Designing an antibody against a bacterial J domain

The target is a bacterial J domain-containing protein, possibly just one domain of it, and the binder is an antibody Fv made of a VH and a VL chain. The site is a largely helical surface where charged side chains flank a more hydrophobic patch. All structures and binding changes here are computational predictions, not observations.

Target sequence: MNHINRCYEILGLQPGVTLEQVKQAYRDLTMVWHPDRFSHNPRLQEKAQEELKKINEAYEVLKSSTFSASANTHSSSSASSTDERSDSQKTRQSNSY

Starting design: VH: QVQLVQSGAEVKKPGASVKLSCKASGYTFTKYWIHWVRQAPGQSLEWLGWIEPDDGDTQYSQKFQDRVTITRDTSARTSYMELSSLRSGDTAVYFCARGLDRYGYYILGYWGKGTLVTVSS VL: DIQMTQSPDSLAVSLGERATINCKSSQSLYRSKYGYNLIAWYQQKPGQPPKVLIYWNGRRVSGVPDRFSASGSGTDFTLTISSLQAADVAVYYCHQTLQVPLTFGQGTKVEIK

Computed backbone of the complex, before any changes:
Amino acid sequence: MNHINRCYEILGLQPGVTLEQVKQAYRDLTMVWHPDRFSHNPRLQEKAQEELKKINEAYEVLKSSTFSASANTHSSSSASSTDERSDSQKTRQSNSY
Amino acid sequence: QVQLVQSGAEVKKPGASVKLSCKASGYTFTKYWIHWVRQAPGQSLEWLGWIEPDDGDTQYSQKFQDRVTITRDTSARTSYMELSSLRSGDTAVYFCARGLDRYGYYILGYWGKGTLVTVSS
Amino acid sequence: DIQMTQSPDSLAVSLGERATINCKSSQSLYRSKYGYNLIAWYQQKPGQPPKVLIYWNGRRVSGVPDRFSASGSGTDFTLTISSLQAADVAVYYCHQTLQVPLTFGQGTKVEIK
């Protein structure tokens, strides 16, 4: 719980926003910290790489958590499949089975 | 080293559907967006949609939203684009393209050679 | 939808001379949140797919010759070829990368005079 709330905080979000809002925040932040923006300043490049690492890690946690919650509500048996699966892509509410 | 290999030319009649493929190699397939873009003979480029291969999320041009479906098979490192209810105005070369980098989502950095689809009665 | 309008539709330039292609968007492509003008430029030779040359605030893609440059801000953008070579005969497209549907200009055909 505290770990997941920190991931929301890293993306500048409230806990419980939609996966689409998580994805949009992720895209916005990766564009803000894009390496091309800082190519002229080695110190800022290093900071950008650090920020991008935190942003990517937070996104992976939230994406995985949201997918698992969606799968459970769709009456899947609670198989502990290692879920880096990407398949909740339908129409802004990922409900593929 | 990045390659996008597209399926061969198609000839279709009005009202049919076509499903094109785009096989990727030379990079981590799930880390980069794939776009589909078409070009009618002598015309400009027209964007159809994108797919995020990691989770299969898509967005389509509103013009094509009820006729286009973009999918992927991560194990085959392949994206597919299906266009239904074909009409003569759909005659075009259909390209797949990968984003330039992980975070330049809309910059079309690597392109397949295209697939000609001809719609004629 | 954001319209992208290029001028001229075609351009004939002597070898070694400057070619200038203009592109105008129907709304600003600048996003202060990112600090970019969200535009890209593509070259397309006959029978080939497009090739990206320059994106955003004039960044050349690796391998694109220095004679290609881009400038502009907001709604008005320019691609310049400082010294035209035979290999530069192509159609050039501007492309807004701000929002879907991603839209292209109608193209500018560059020929040797």

Numbering is sequential along each chain, not by an antibody scheme. Binder residues carry VH or VL, and all others belong to the target. At the start, acidic CDR-H2 faces Lys23 and Lys63, CDR-H3 lies across Thr30, Met31 and His34, and VL reaches Asp28, Met31, Asp36 and Arg37.

The first trial makes VH D55P and VH R102K. With them, the starting design is predicted to be about matched as a binder, and it stays the best design so far. VH Asp55 forms salt bridges with Lys23 and Lys63, while proline keeps no steady contact. VH Arg102 only grazes Tyr26 and Asn56, whereas the lysine hydrogen-bonds to the backbone of Ile10. The pose is different, so this says little about the worth of those bridges in the original one.

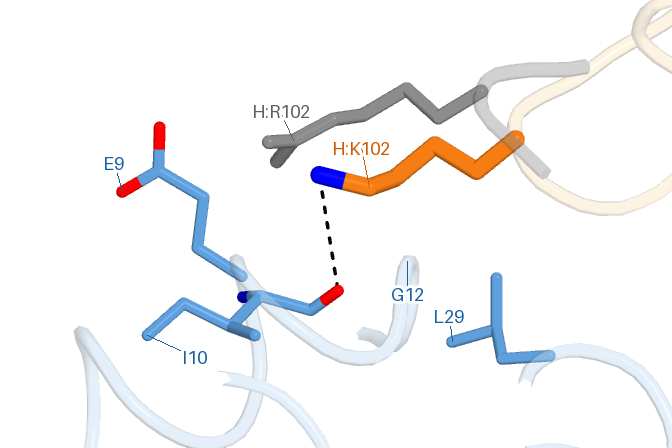
VH R102K near Glu9, Ile10, Gly12 and Leu29, with the old binder laid onto the new pose and, as in all close-ups, the old side chain gray, the new one orange and target residues blue. Dashes in these pictures mark polar contacts in a single prediction; the description keeps to bonds found in a majority of the models.

The second trial combines VH P53Q and VL Y36K. Per the model, binding moves downward. VH Pro53 has no steady target contact, while VL Tyr36 in CDR-L1 rests against Met31 and Arg37. The variant cannot be placed reliably, so lost aromatic packing and a loosened CDR-H2 are only possible explanations.

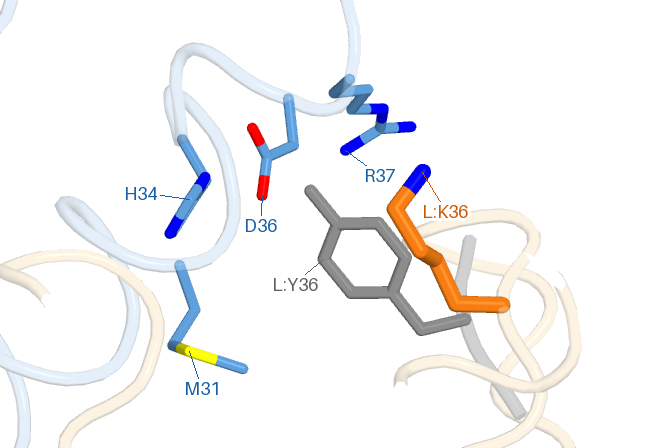
VL Y36K, laid onto the earlier design's pose, with Met31, His34, Asp36 and Arg37.

The third trial makes VH G56R and VH D57E. With these included, the binder is expected to underperform the best design so far. VH Gly56 has no steady contact, and VH Asp57 pairs with Lys23 near the like-charged Glu20. Again the variant's position is uncertain. Glycine permits turns that other residues resist, so loop shape may be involved.

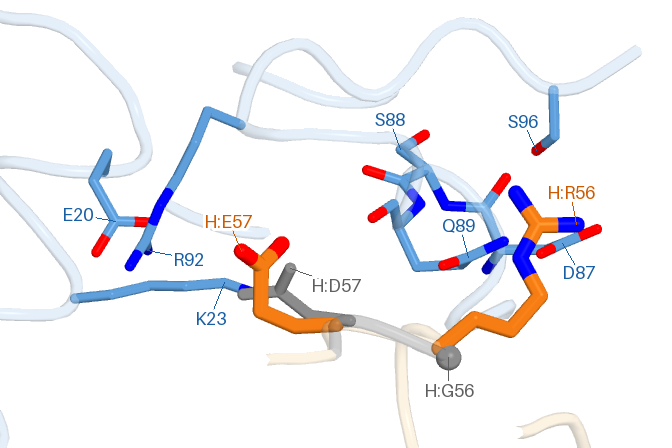
VH D57E and G56R, laid onto the earlier design's pose, with target residues including Glu20 and Lys23.

The fourth trial pairs VH G104S with VL V100T. The best design so far is predicted to be outperformed, and both mutations carry forward. VH Gly104 in CDR-H3 merely brushes His34, but serine's small hydroxyl hydrogen-bonds to it. VL position 100 has no steady contact before or after. The pose shifts, and VL Tyr55 stops packing against Asp36. The new bond is a plausible cause, though not an isolated one.

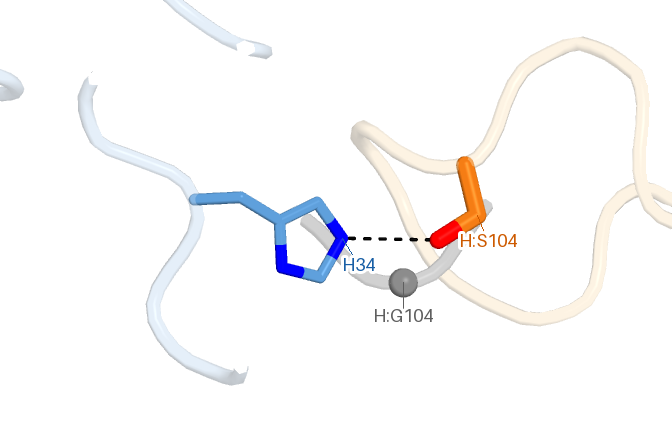
VH G104S beside His34.

The fifth trial makes VH G99V and VL Y36R. Modelled binding moves upward, and both are kept. VH position 99 stays without steady contact. VL Arg36 replaces the tyrosine's packing on Met31 with a hydrogen bond to its backbone. As the pose shifts, VL Lys33 settles against Val32, while VL Tyr34 loses packing on Asp28 and VL Trp56 on Met31. Since the variant with lysine here fared worse, arginine's reach may matter more than its charge, but the accompanying mutations differ too.

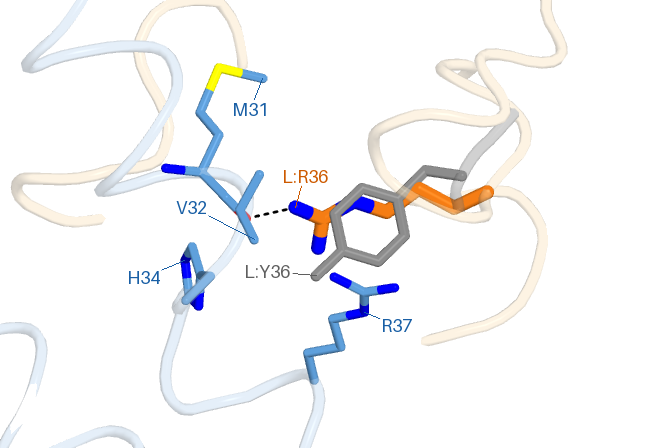
VL Y36R with Met31, Val32, His34 and Arg37.

The sixth trial combines VH D57E and VH I107P. A binder carrying them is expected to fall far behind the best design so far. VH Asp57 now bridges to Lys23 and Arg27, and VH Ile107 has no steady contact. No dependable pose emerges. Proline could distort CDR-H3, or the longer acid could fit poorly.

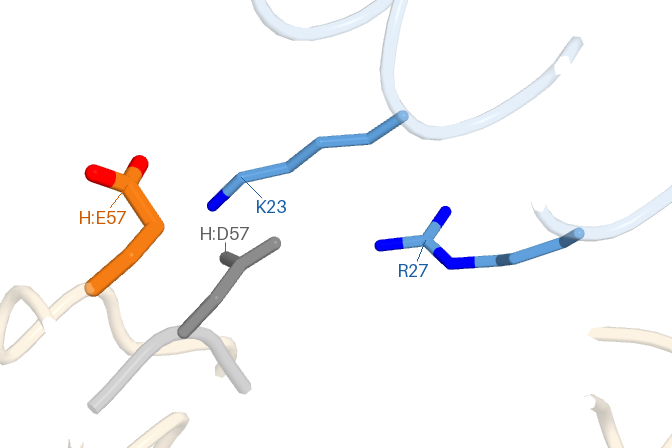
VH D57E with Lys23 and Arg27.

The seventh trial makes VH D54N and VH Y103N. The best design so far is predicted to remain much the stronger binder. VH Asp54 forms a salt bridge with Lys63, which neutral asparagine hardly reaches. VH Tyr103 packs against Thr30, His34 and Leu52 and hydrogen-bonds to Asn56, while the short asparagine engages only Thr30. The shifted pose also puts VH Asp57 near Glu20. Both the lost charge pair and the lost ring could contribute.

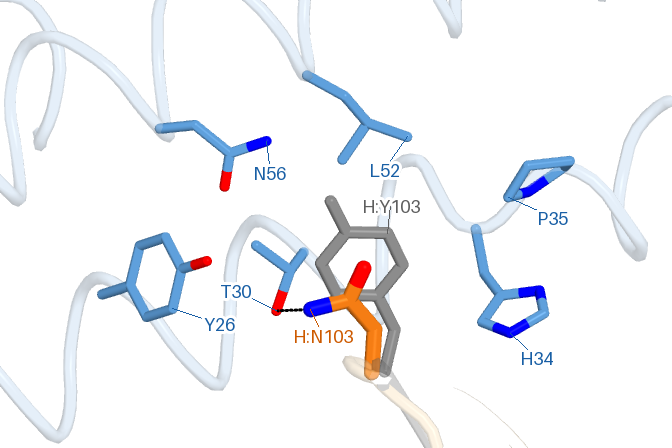
VH Y103N with Tyr26, Thr30, His34, Pro35, Leu52 and Asn56.

The eighth trial pairs VH D57G with VL Y34E. Computed binding drops sharply. Glycine cannot make the salt bridges of VH Asp57. VL Tyr34 hydrogen-bonds to Asp28 and covers Met31 and Val32, a setting where glutamate would probably meet repulsion and pack poorly. With no trustworthy pose, this remains inference.

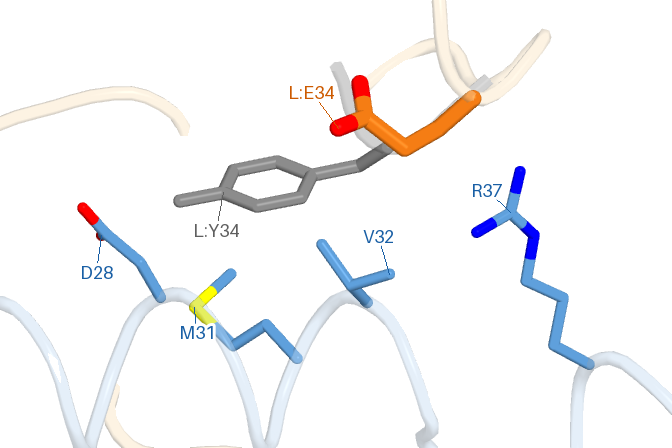
VL Y34E, laid onto the earlier design's pose, with Asp28, Met31, Val32 and Arg37.

The ninth trial makes VH R102Y and VL Y55L. With both present, the binder is expected to trail the best design so far. VH Tyr102 hydrogen-bonds to Tyr26, which the arginine only skims. In the framework, VL Tyr55 hydrogen-bonds to Asp36, but leucine has no hydroxyl and loses contact. The pose shifts and VL Tyr34 regains packing on Asp28, yet the loss at Asp36 may outweigh these gains.

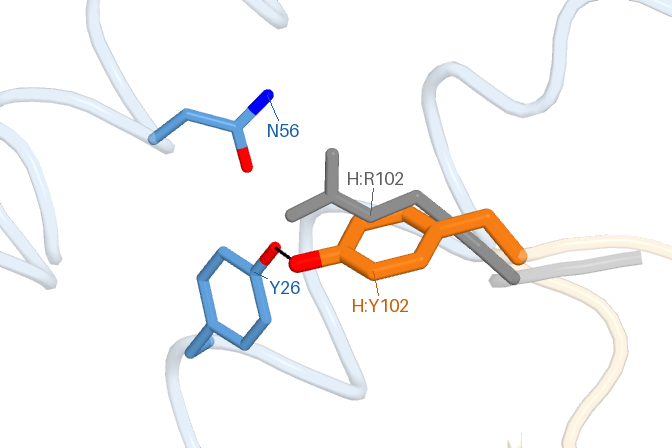
VH R102Y with Tyr26 and Asn56.

The tenth trial combines VH D57L and VH Y103E. The best design so far is predicted to stay far ahead. Leucine removes the charge facing Lys23 and Arg27, and glutamate puts a charge where the VH Tyr103 ring meets Leu52 and its neighbours. Both look like chemical mismatches, though the model settles on no clear pose.

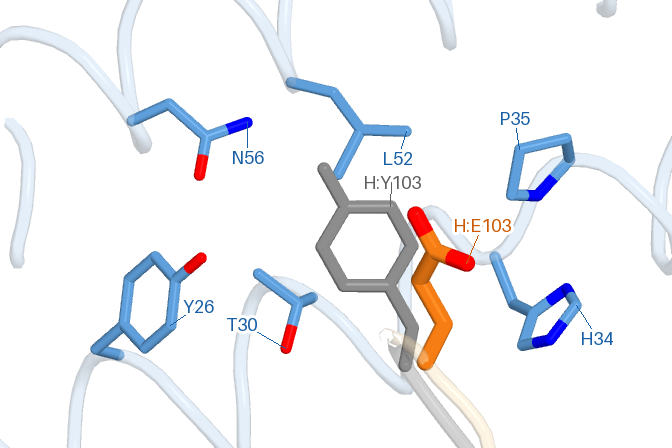
VH Y103E, laid onto the earlier design's pose, with Tyr26, Thr30, His34, Pro35, Leu52 and Asn56.

The eleventh trial makes VH Y106N and VL R59K. Per the model, binding rises, and both carry forward. VH Tyr106 has no steady contact, and asparagine only brushes Ser96 and Tyr97. VL Lys59 in CDR-L2 keeps the arginine's packing on Asp36 and hydrogen bond to Ser39, but loses its salt bridge and backbone bond to Asp36. In the shifted pose, VL Tyr34 packs on Asp28 and VL Lys33 leaves Val32. These contacts do not explain the gain.

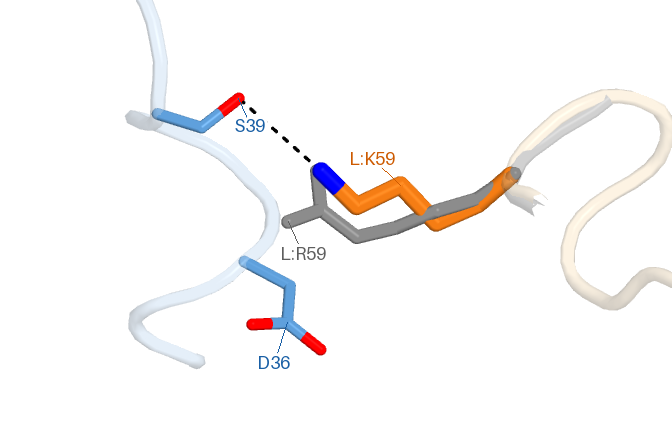
VL R59K with Asp36 and Ser39, the old binder laid onto the new pose.

The twelfth trial pairs VH Y105F with VL K33E. With them, the binder is expected to lag far behind the best design so far. VH Phe105 still lies against Arg27 but lacks the tyrosine's hydrogen bond to Thr30 and packing on Met31. VL Glu33 loses the lysine's salt bridge to Asp28 and just grazes Val32. The pose shifts, bringing VH Asp54 near Glu60. Reversing a charge beside Asp28 is probably costly, but the missing hydroxyl may matter too.

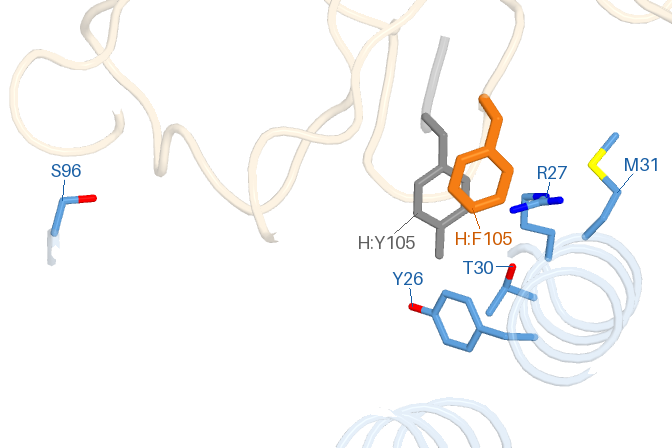
VH Y105F with Tyr26, Arg27, Thr30, Met31 and Ser96.

The thirteenth trial makes VH D57E and VH S104A. The best design so far is predicted to remain the better binder. VH Glu57 looks well placed, keeping Lys23, adding Arg27 and avoiding Glu20. VH Ala104, however, cannot make serine's hydrogen bond to His34. As the pose shifts, VH Glu52 pairs with Arg27 and VH Asp101 packs on His34, but VH Tyr103 leaves His34 and VL Trp56 leaves Asp36 and Arg37. This supports a role for the serine, though every variant with VH Glu57 has also fared worse.

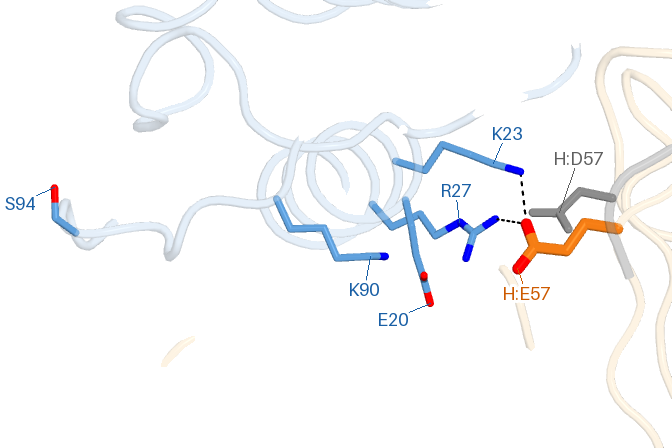
VH D57E with Glu20, Lys23, Arg27, Lys90 and Ser94.

The fourteenth trial combines VH Y103L and VL G35V. Modelled binding declines. Leucine keeps the tyrosine's packing on Thr30 and Leu52 but loses His34, Pro35 and the bond to Asn56. VL Val35 presses against Arg37, which glycine scarcely meets. VL Trp56 trades Asp36 and Arg37 for Met31, and VL Lys59 stops packing on Asp36. The drop is milder than with asparagine or glutamate at VH position 103, consistent with leucine partly replacing the ring.

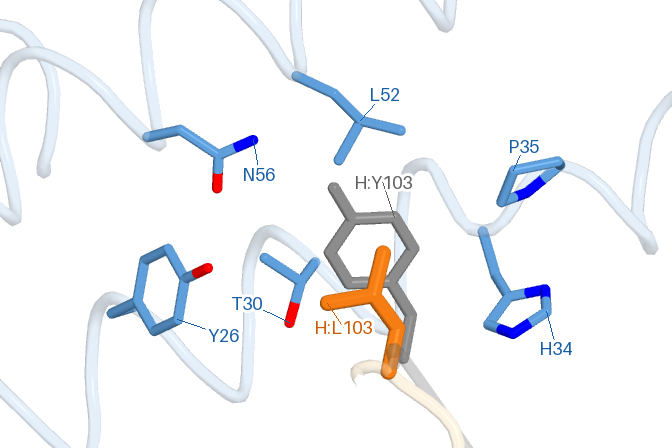
VH Y103L with Tyr26, Thr30, His34, Pro35, Leu52 and Asn56.

The fifteenth trial makes VH W50L and VH D101N. With these, the binder is expected to underperform the best design so far. VH Trp50 lightly touches Arg27, and leucine has no steady contact. VH Asn101 removes the aspartate's like-charge encounter with Asp36 but also loses its hydrogen bond to His34. The pose shifts and VL Lys59 loses packing on Asp36. That bond may be worth the repulsion, or the tryptophan may support nearby loops.

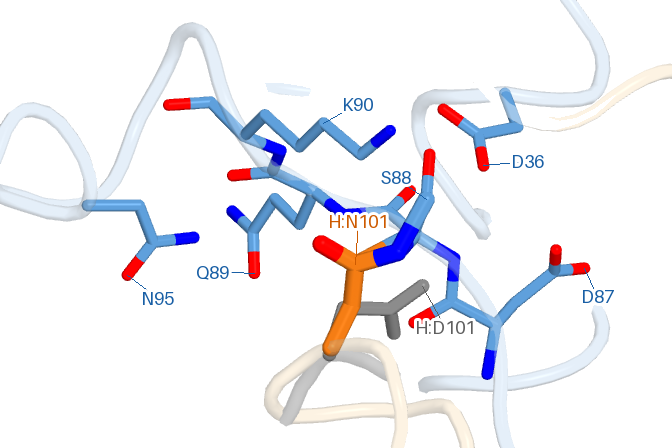
VH D101N, the old binder laid onto the new pose, with target residues including Asp36.

The best design overall comes from the eleventh trial, with VH G99V, G104S and Y106N and VL Y36R, R59K and V100T. It is predicted to bind far better than the start, with a confidently modelled interface.

Final design: VH: QVQLVQSGAEVKKPGASVKLSCKASGYTFTKYWIHWVRQAPGQSLEWLGWIEPDDGDTQYSQKFQDRVTITRDTSARTSYMELSSLRSGDTAVYFCARVLDRYSYNILGYWGKGTLVTVSS VL: DIQMTQSPDSLAVSLGERATINCKSSQSLYRSKYGRNLIAWYQQKPGQPPKVLIYWNGKRVSGVPDRFSASGSGTDFTLTISSLQAADVAVYYCHQTLQTPLTFGQGTKVEIK

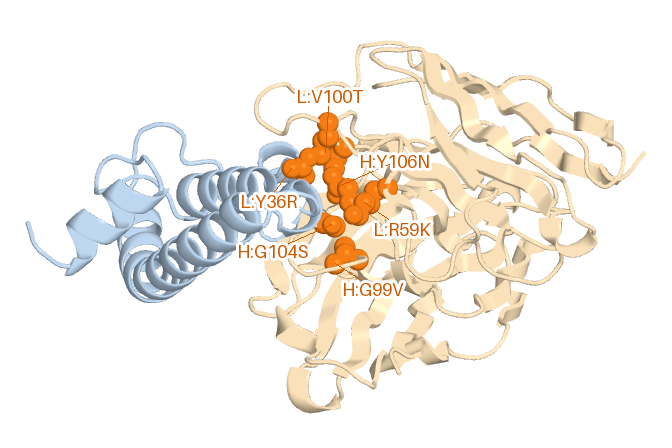
The whole final complex, target pale blue and binder pale orange, with side chains that differ from the start as orange spheres.

Because mutations came in pairs, the preferences at single positions are inferences. At the centre, the predictions favor tyrosines that both pack and hydrogen-bond: VH Tyr103 between Thr30, His34, Pro35, Leu52 and Asn56, VH Tyr105 along Arg27, Thr30 and Met31, and VL Tyr34 over Asp28, Met31 and Val32. His34 suits small polar partners, VH Ser104 and Asp101. VH Trp33 and VL Trp56 add aromatic packing, and VL Arg36 reaches the Met31 backbone.

At the edges, the predictions favor CDR-H2 acids facing Lys23 and Lys63, notably VH Asp54 and Asp57, a positive VL Lys33 facing Asp28, and hydrogen-bond donors at VL positions 55 and 59 for Asp36 and Ser39. They argue against replacing the central tyrosines, putting acids near Asp28, or giving up bonds to His34 for a tidier charge pattern.